# A nanobody against the copper chaperone CopZ

CopZ is a small chaperone that carries copper inside bacterial cells. The target here comes from Bacteroidota, and its sequence may cover just one domain. The nanobody (VHH) binding site spans several β-strands, neighbouring loops and part of a helix.

Target sequence: MEVLVFKTSVQNKNNVQSVSAALDALTGVLKWNFDLQDADNILRVVANDVSPRKVELTLHYAGFTCEELPD

Starting nanobody: EVQLVESGGRLVRTGGSLRLSCAASGFTFSDGVMGWFRQAPGKEREVVAAISSSGDRTWHADFVKGRFTISRDNAKNTVYLQMNSLKPEDTAVYYCAAVTPPSVYSGGLVMYWGQGTQVTVSS

Folding the sequences together gives this model.
Amino acid sequence: MEVLVFKTSVQNKNNVQSVSAALDALTGVLKWNFDLQDADNILRVVANDVSPRKVELTLHYAGFTCEELPD
Amino acid sequence: EVQLVESGGRLVRTGGSLRLSCAASGFTFSDGVMGWFRQAPGKEREVVAAISSSGDRTWHADFVKGRFTISRDNAKNTVYLQMNSLKPEDTAVYYCAAVTPPSVYSGGLVMYWGQGTQVTVSS
Repeated sequence: MEVLVFKTSVQNKNNVQSVSAALDALTGVLKWNFDLQDADNILRVVANDVSPRKVELTLHYAGFTCEELPD
Repeated sequence: EVQLVESGGRLVRTGGSLRLSCAASGFTFSDGVMGWFRQAPGKEREVVAAISSSGDRTWHADFVKGRFTISRDNAKNTVYLQMNSLKPEDTAVYYCAAVTPPSVYSGGLVMYWGQGTQVTVSS
């Protein structure tokens, strides 16, 4: 169980809603949230056995940028 | 202060069953993702099972699938691990863990640990 952190281009509630089903569908994801008060529009994902690349691709497919941040 | 207190660890025979409990306090329990980890002597700590805040999603490590079941009771602020068909290789200290925001106004997520409970499976 680990927390993955991403910088994204997701900016508002409508954007979050557009990706929510895809994030929920990722096997091993237990929780996610967006911190849209952060200038980097941070996504945090609590998961087991989930590649950060899979999260990045999920957002890219939905039309958003997504880049994993180092610890 | 976040506190996680495990209980229920004891000596059991191979093939036996045991239920671990973890009482949680100091955070909004329904916001926390809960998990069980274990550490055998000389080995690294490893995730055994995890459960989402609402309990609608669970994950179990392959080495315990079909034998262990994580569950939670949000009314009692408690997470459980039902362990069936126990084997000597399940002998370890079992730790409860939580991932939750450190405060109501934080966008961050922090992992907290319990003290552990010893499970010993005899042949």

Numbering runs sequentially along each chain and follows no antibody scheme. All structures and binding outcomes are computed, and none has been measured. Each variant is compared with the baseline, the best design so far, and its swaps carry forward only if it becomes the new baseline.

## CDR2 and CDR3 against the strands and loops

We begin with A50T in CDR2, where the alanine grazes target M1, L30 and N48. Predicted binding is greatly reduced. No reliable complex emerges, perhaps because a branched, polar threonine does not fit here.

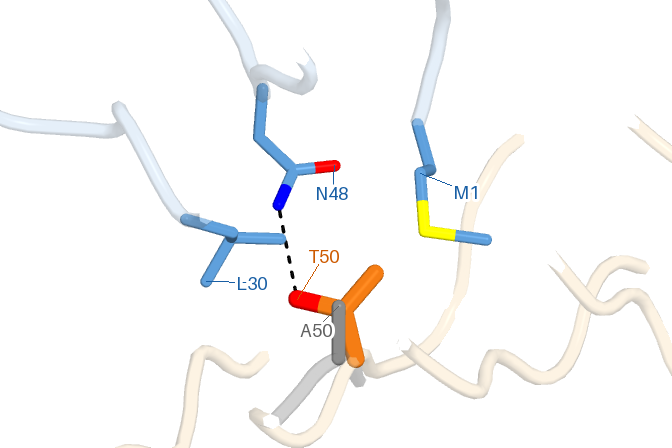
A50T near target M1, L30 and N48, with the old side chain gray, the new one orange and target residues blue. These views use one predicted model apiece and draw its polar contacts as dashes; the description keeps to bonds found in a majority of the models.

Next, W59T in CDR2 is paired with L109V in CDR3. The tryptophan rests against target N48, and the leucine against target K31 and R44. This variant is expected to be a much weaker binder. Its placement is uncertain, and either smaller side chain could be giving up useful packing.

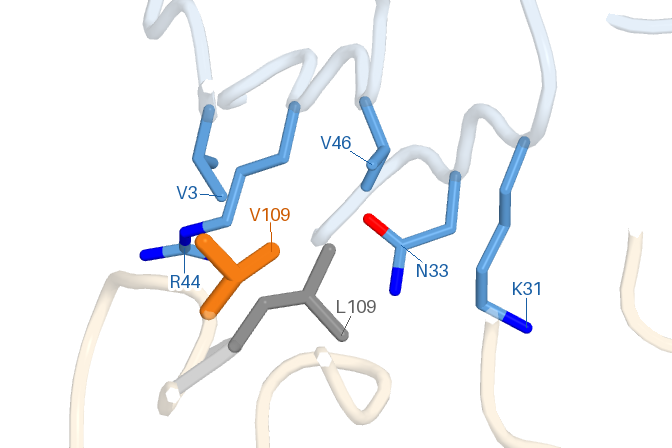
L109V among target V3, K31, N33, R44 and V46, with the variant overlaid on the earlier pose.

V99K changes a CDR3 valine that lies against target M1, V3 and V46. Predicted affinity decreases sharply. No dependable pose results, plausibly because a charge is costly to bury among these nonpolar side chains.

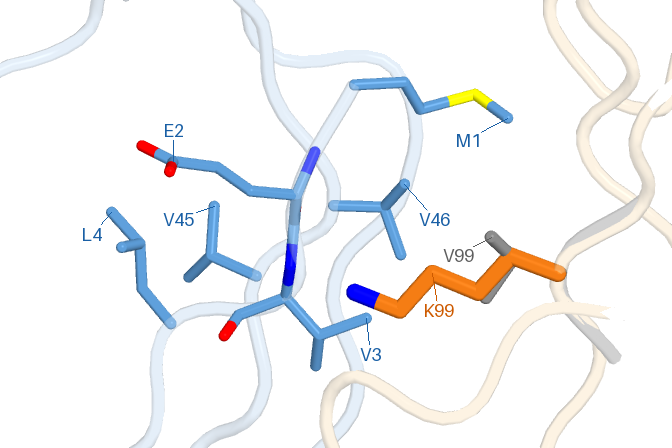
V99K near target M1, V3 and V46, with the variant overlaid on the earlier pose.

## CDR3 beside the target's R44

G107T replaces a glycine whose contact is a backbone hydrogen bond to target R44. Predicted binding is improved, making this the baseline. T107 keeps that bond, adds a backbone bond to target N33, and both touches and hydrogen-bonds to target D35. These gains probably outweigh the lost contact between binder V33 and target M1.

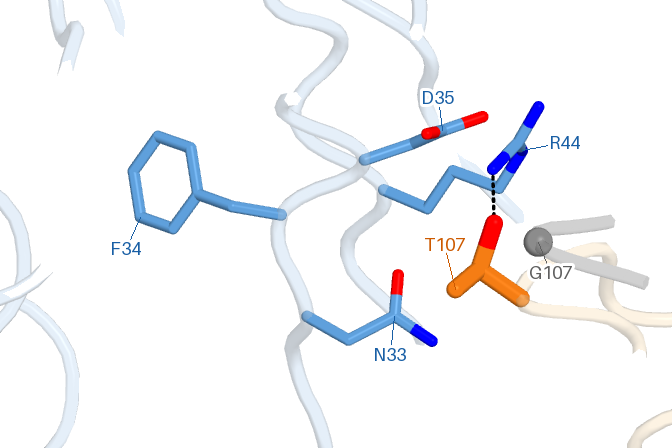
G107T with target N33, F34, D35 and R44.

G108R changes the neighbouring glycine, which only brushes target R44. Predicted binding is weaker. The arginine forms a salt bridge with target D71, and binder V33 regains target M1, so the contacts do not explain the decline.

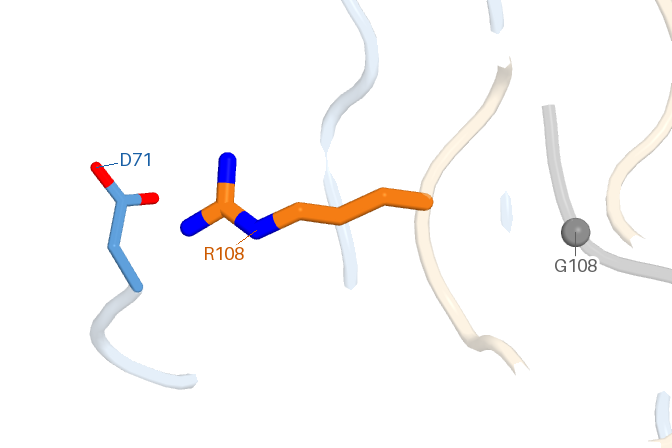
G108R and target D71, with the old binder overlaid on the new pose.

## Around the target's helix and N-terminus

One variant combines R57K, Y105S and G108R. In CDR2, R57 leans on target D24 and hydrogen-bonds to its backbone; Y105 has no lasting contact, and G108 skims target R44. Predicted affinity increases, and all three swaps enter the baseline.

K57 hydrogen-bonds to the backbones of target D24, L26 and V29, while S105 and R108 contribute little contact. Lysine's compact ammonium group suits a cluster of carbonyl oxygens, which offers a plausible explanation, although this variant isolates no single swap.

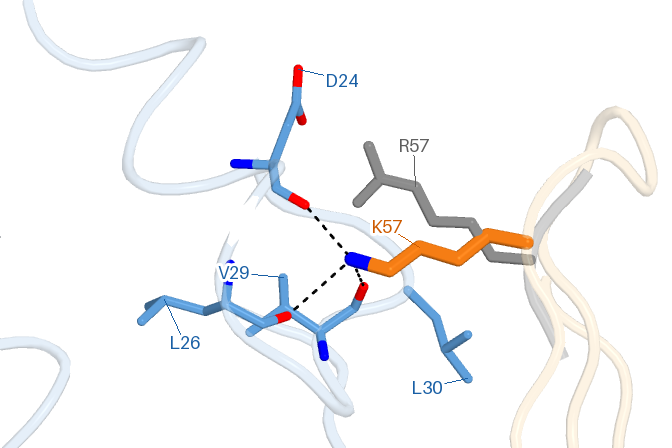
R57K with target D24, L26, V29 and L30.

M111V shortens a CDR3 methionine that sits against target M1. The swap is predicted to impair binding. Valine only grazes target V3, suggesting that it lacks the reach to cover the target's N-terminus.

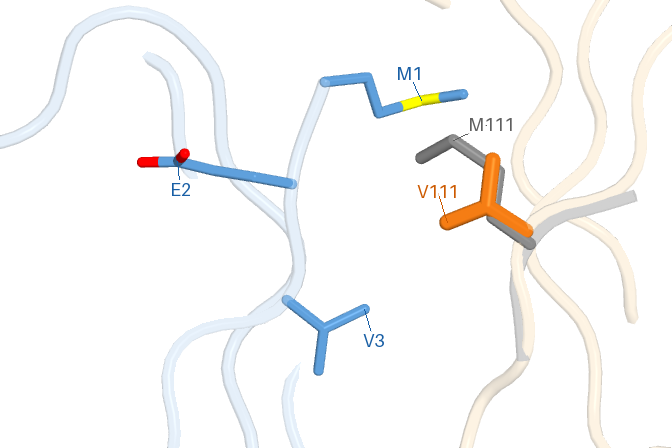
M111V beside target M1, E2 and V3.

V104P alters a CDR3 residue with no persistent target contact. Predicted binding is essentially unchanged, so the baseline stays. Proline also remains clear of the target, and the loop apparently tolerates its rigidity.

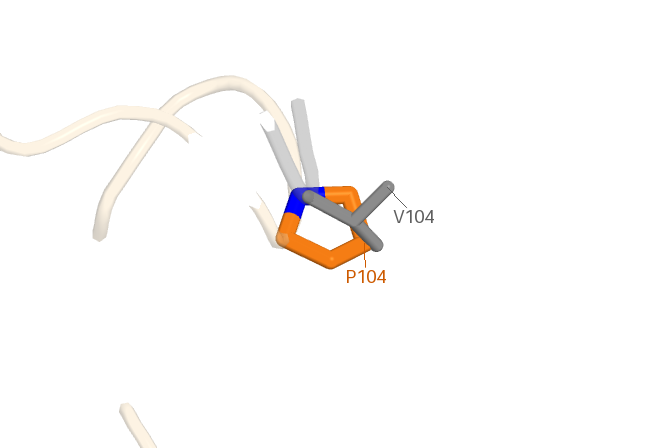
V104P, with no target residue close enough to draw.

K57N replaces the lysine bonded to the backbones of target D24, L26 and V29. Predicted binding is far weaker. Asparagine merely brushes target L30, and binder T107 loses a hydrogen bond to target R44. A short, neutral amide probably cannot reach and satisfy the carbonyls that lysine does.

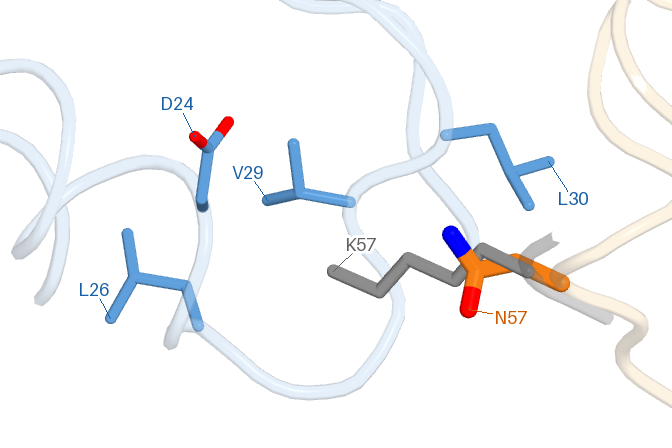
K57N with target D24, L26, V29 and L30.

S52N in CDR2 comes together with V104P. The serine lightly touches target L30, while the valine has no steady partner. The pair is predicted to improve binding and joins the baseline. N52 now sits against target L30, and P104 still makes no lasting contact. Because V104P alone is neutral, the larger asparagine is the likelier cause.

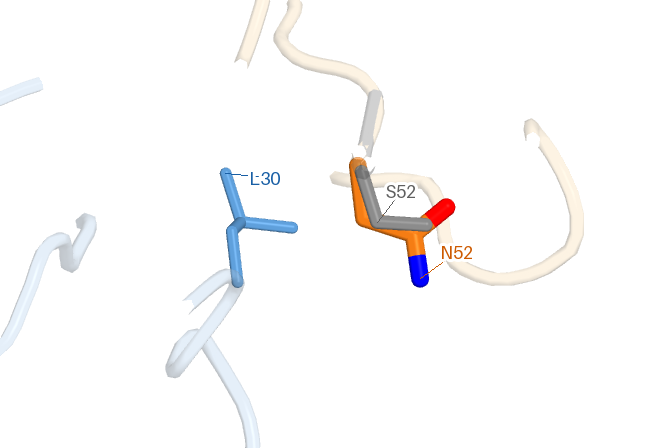
S52N beside target L30.

K57I and W59D change both the lysine bonded to the target backbone and the tryptophan now resting on target N48 and D49. Predicted affinity decreases steeply. The complex cannot be modelled with confidence. Isoleucine's side chain cannot donate hydrogen bonds, and aspartate may repel target D49, so either swap could be responsible.

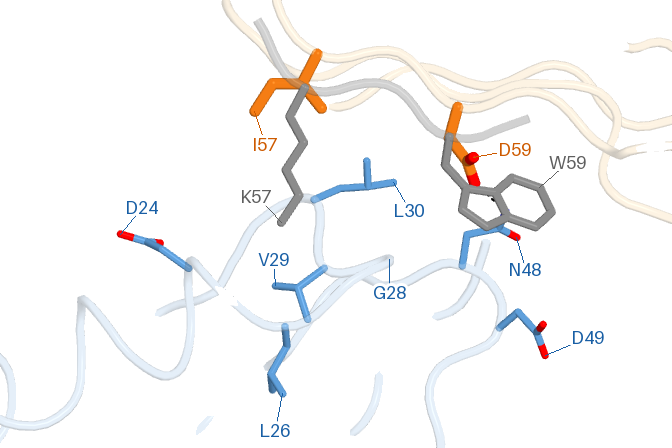
K57I and W59D with target D24, L26, V29, N48 and D49.

## The CDR3 loop and the CDR2 face

P102I replaces a CDR3 proline that has no consistent contact with the target. Predicted binding is stronger, and the baseline takes the swap.

I102 makes no steady contact either. Binder T107 settles against target N33 but loses its hydrogen bond to target D35 and its backbone bond to target R44; binder D31 loses its backbone bond to target K31. Removing proline may let the loop rearrange, but these contacts do not explain the gain.

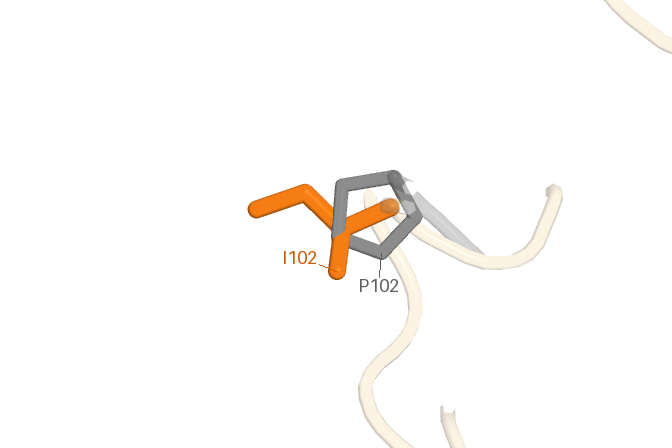
P102I, with no target residue near enough to show.

A50R, S53Y and K57R all fall in CDR2. A50 lies lightly against target M1, L30 and N48, S53 has no regular partner, and K57 bonds to the target backbone. Predicted binding is much reduced, and no trustworthy pose is found. Earlier designs accommodate R57, so crowding at position 50 is a reasonable suspect, consistent with A50T, though the effects cannot be separated.

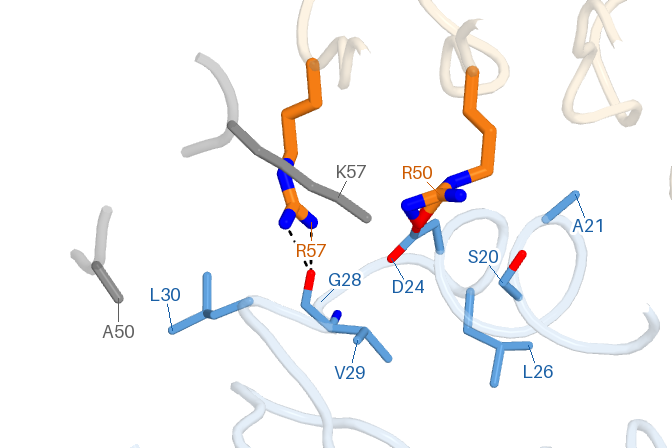
K57R and A50R with target residues including D24, L26, V29 and L30.

## The target's basic residues and nearby nonpolar surface

I51L and R108K are both conservative swaps. I51 in CDR2 grazes target L30, while R108 sits near the similarly charged target R44. The variant is expected to be a weaker binder. L51 and K108 only skim those same partners, leaving no clear explanation.

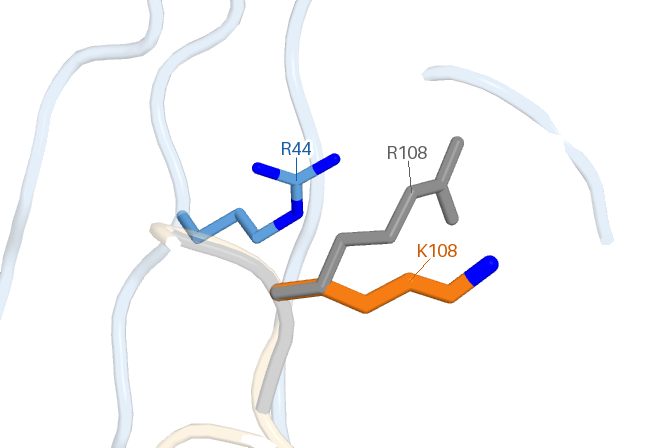
R108K beside target R44.

In CDR3, A97I enlarges an alanine that brushes target M1, and R108E reverses the charge near target R44. Together they are predicted to impair binding.

Yet E108 forms a salt bridge with target R44, binder I97 and V33 contact target M1, and binder D31 and P101 engage target K31. Binder M111, however, loses target M1. That loss may matter, as with M111V, but neither swap can be singled out.

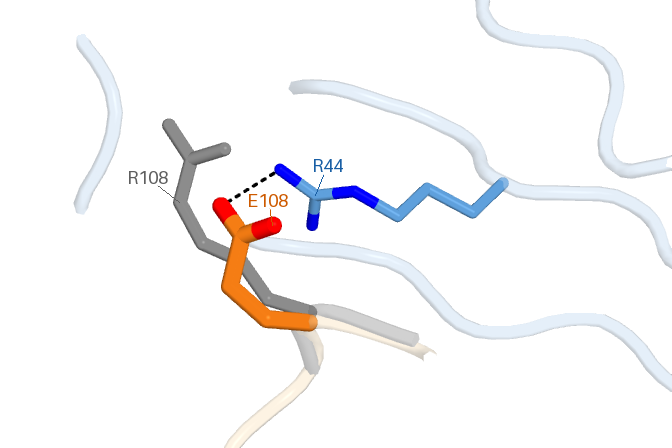
R108E beside target R44.

L109D replaces a leucine now nestled against target V3 and K31. Predicted affinity decreases. Aspartate makes a salt bridge with target K31, which apparently fails to repay the lost nonpolar packing. A lysine offers a hydrocarbon stem as well as a charge, so leucine can suit it well.

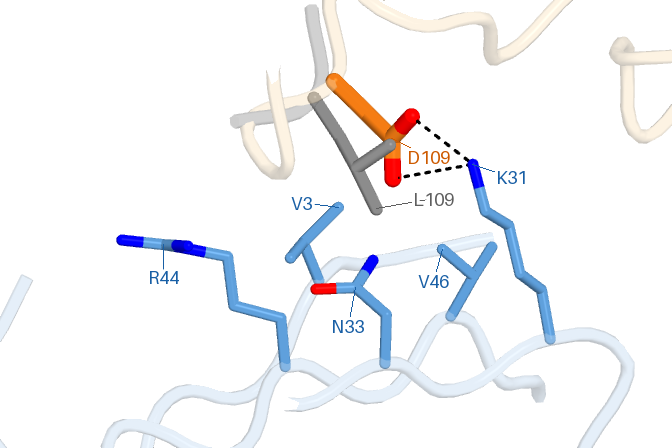
L109D among target V3, K31, N33, R44 and V46.

M111R changes the methionine lying against target M1. Predicted binding is about the same, and the baseline keeps methionine. Arginine hydrogen-bonds to the backbone of target M1, perhaps compensating for the lost packing in a way that valine cannot.

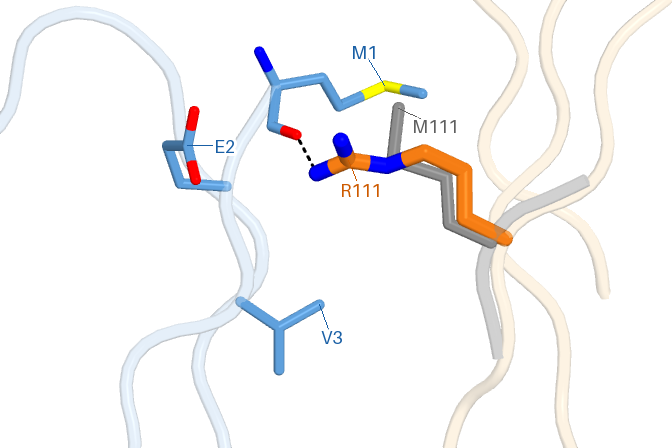
M111R with target M1, E2 and V3.

## The interface as a whole

The best design is the baseline established by P102I. It carries S52N, R57K, P102I, V104P, Y105S, G107T and G108R, and its predicted binding is far stronger than the starting nanobody's, with a confidently modelled interface.

Final nanobody: EVQLVESGGRLVRTGGSLRLSCAASGFTFSDGVMGWFRQAPGKEREVVAAINSSGDKTWHADFVKGRFTISRDNAKNTVYLQMNSLKPEDTAVYYCAAVTPISPSSTRLVMYWGQGTQVTVSS

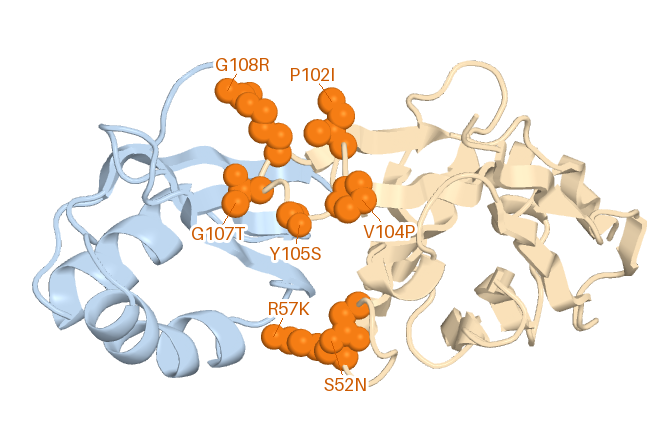
The final complex, with the target pale blue, the binder pale orange and side chains that differ from the start as orange spheres.

In CDR2, the predictions favor lysine at 57 to reach the backbones of target D24, L26 and V29, and asparagine at 52 against target L30. They also support a small residue at 50 and, from combined swaps only, a broad aromatic at 59 over target N48 and D49.

Across target M1, V3, K31 and V46, the favored surface is largely nonpolar, supplied by binder V33, F37, V99 and L109. Position 111 appears to need a side chain long enough to reach target M1. Threonine at 107 suits the polar patch of target N33, D35 and R44, while isoleucine at 102 is favored without steady contact.

The predictions argue against placing lysine at 99 or aspartate at 109, shortening 57 or 111, and enlarging 50. They also caution against judging a swap by charge pairing alone: every variant that gains a salt bridge here is predicted to bind more weakly than its baseline.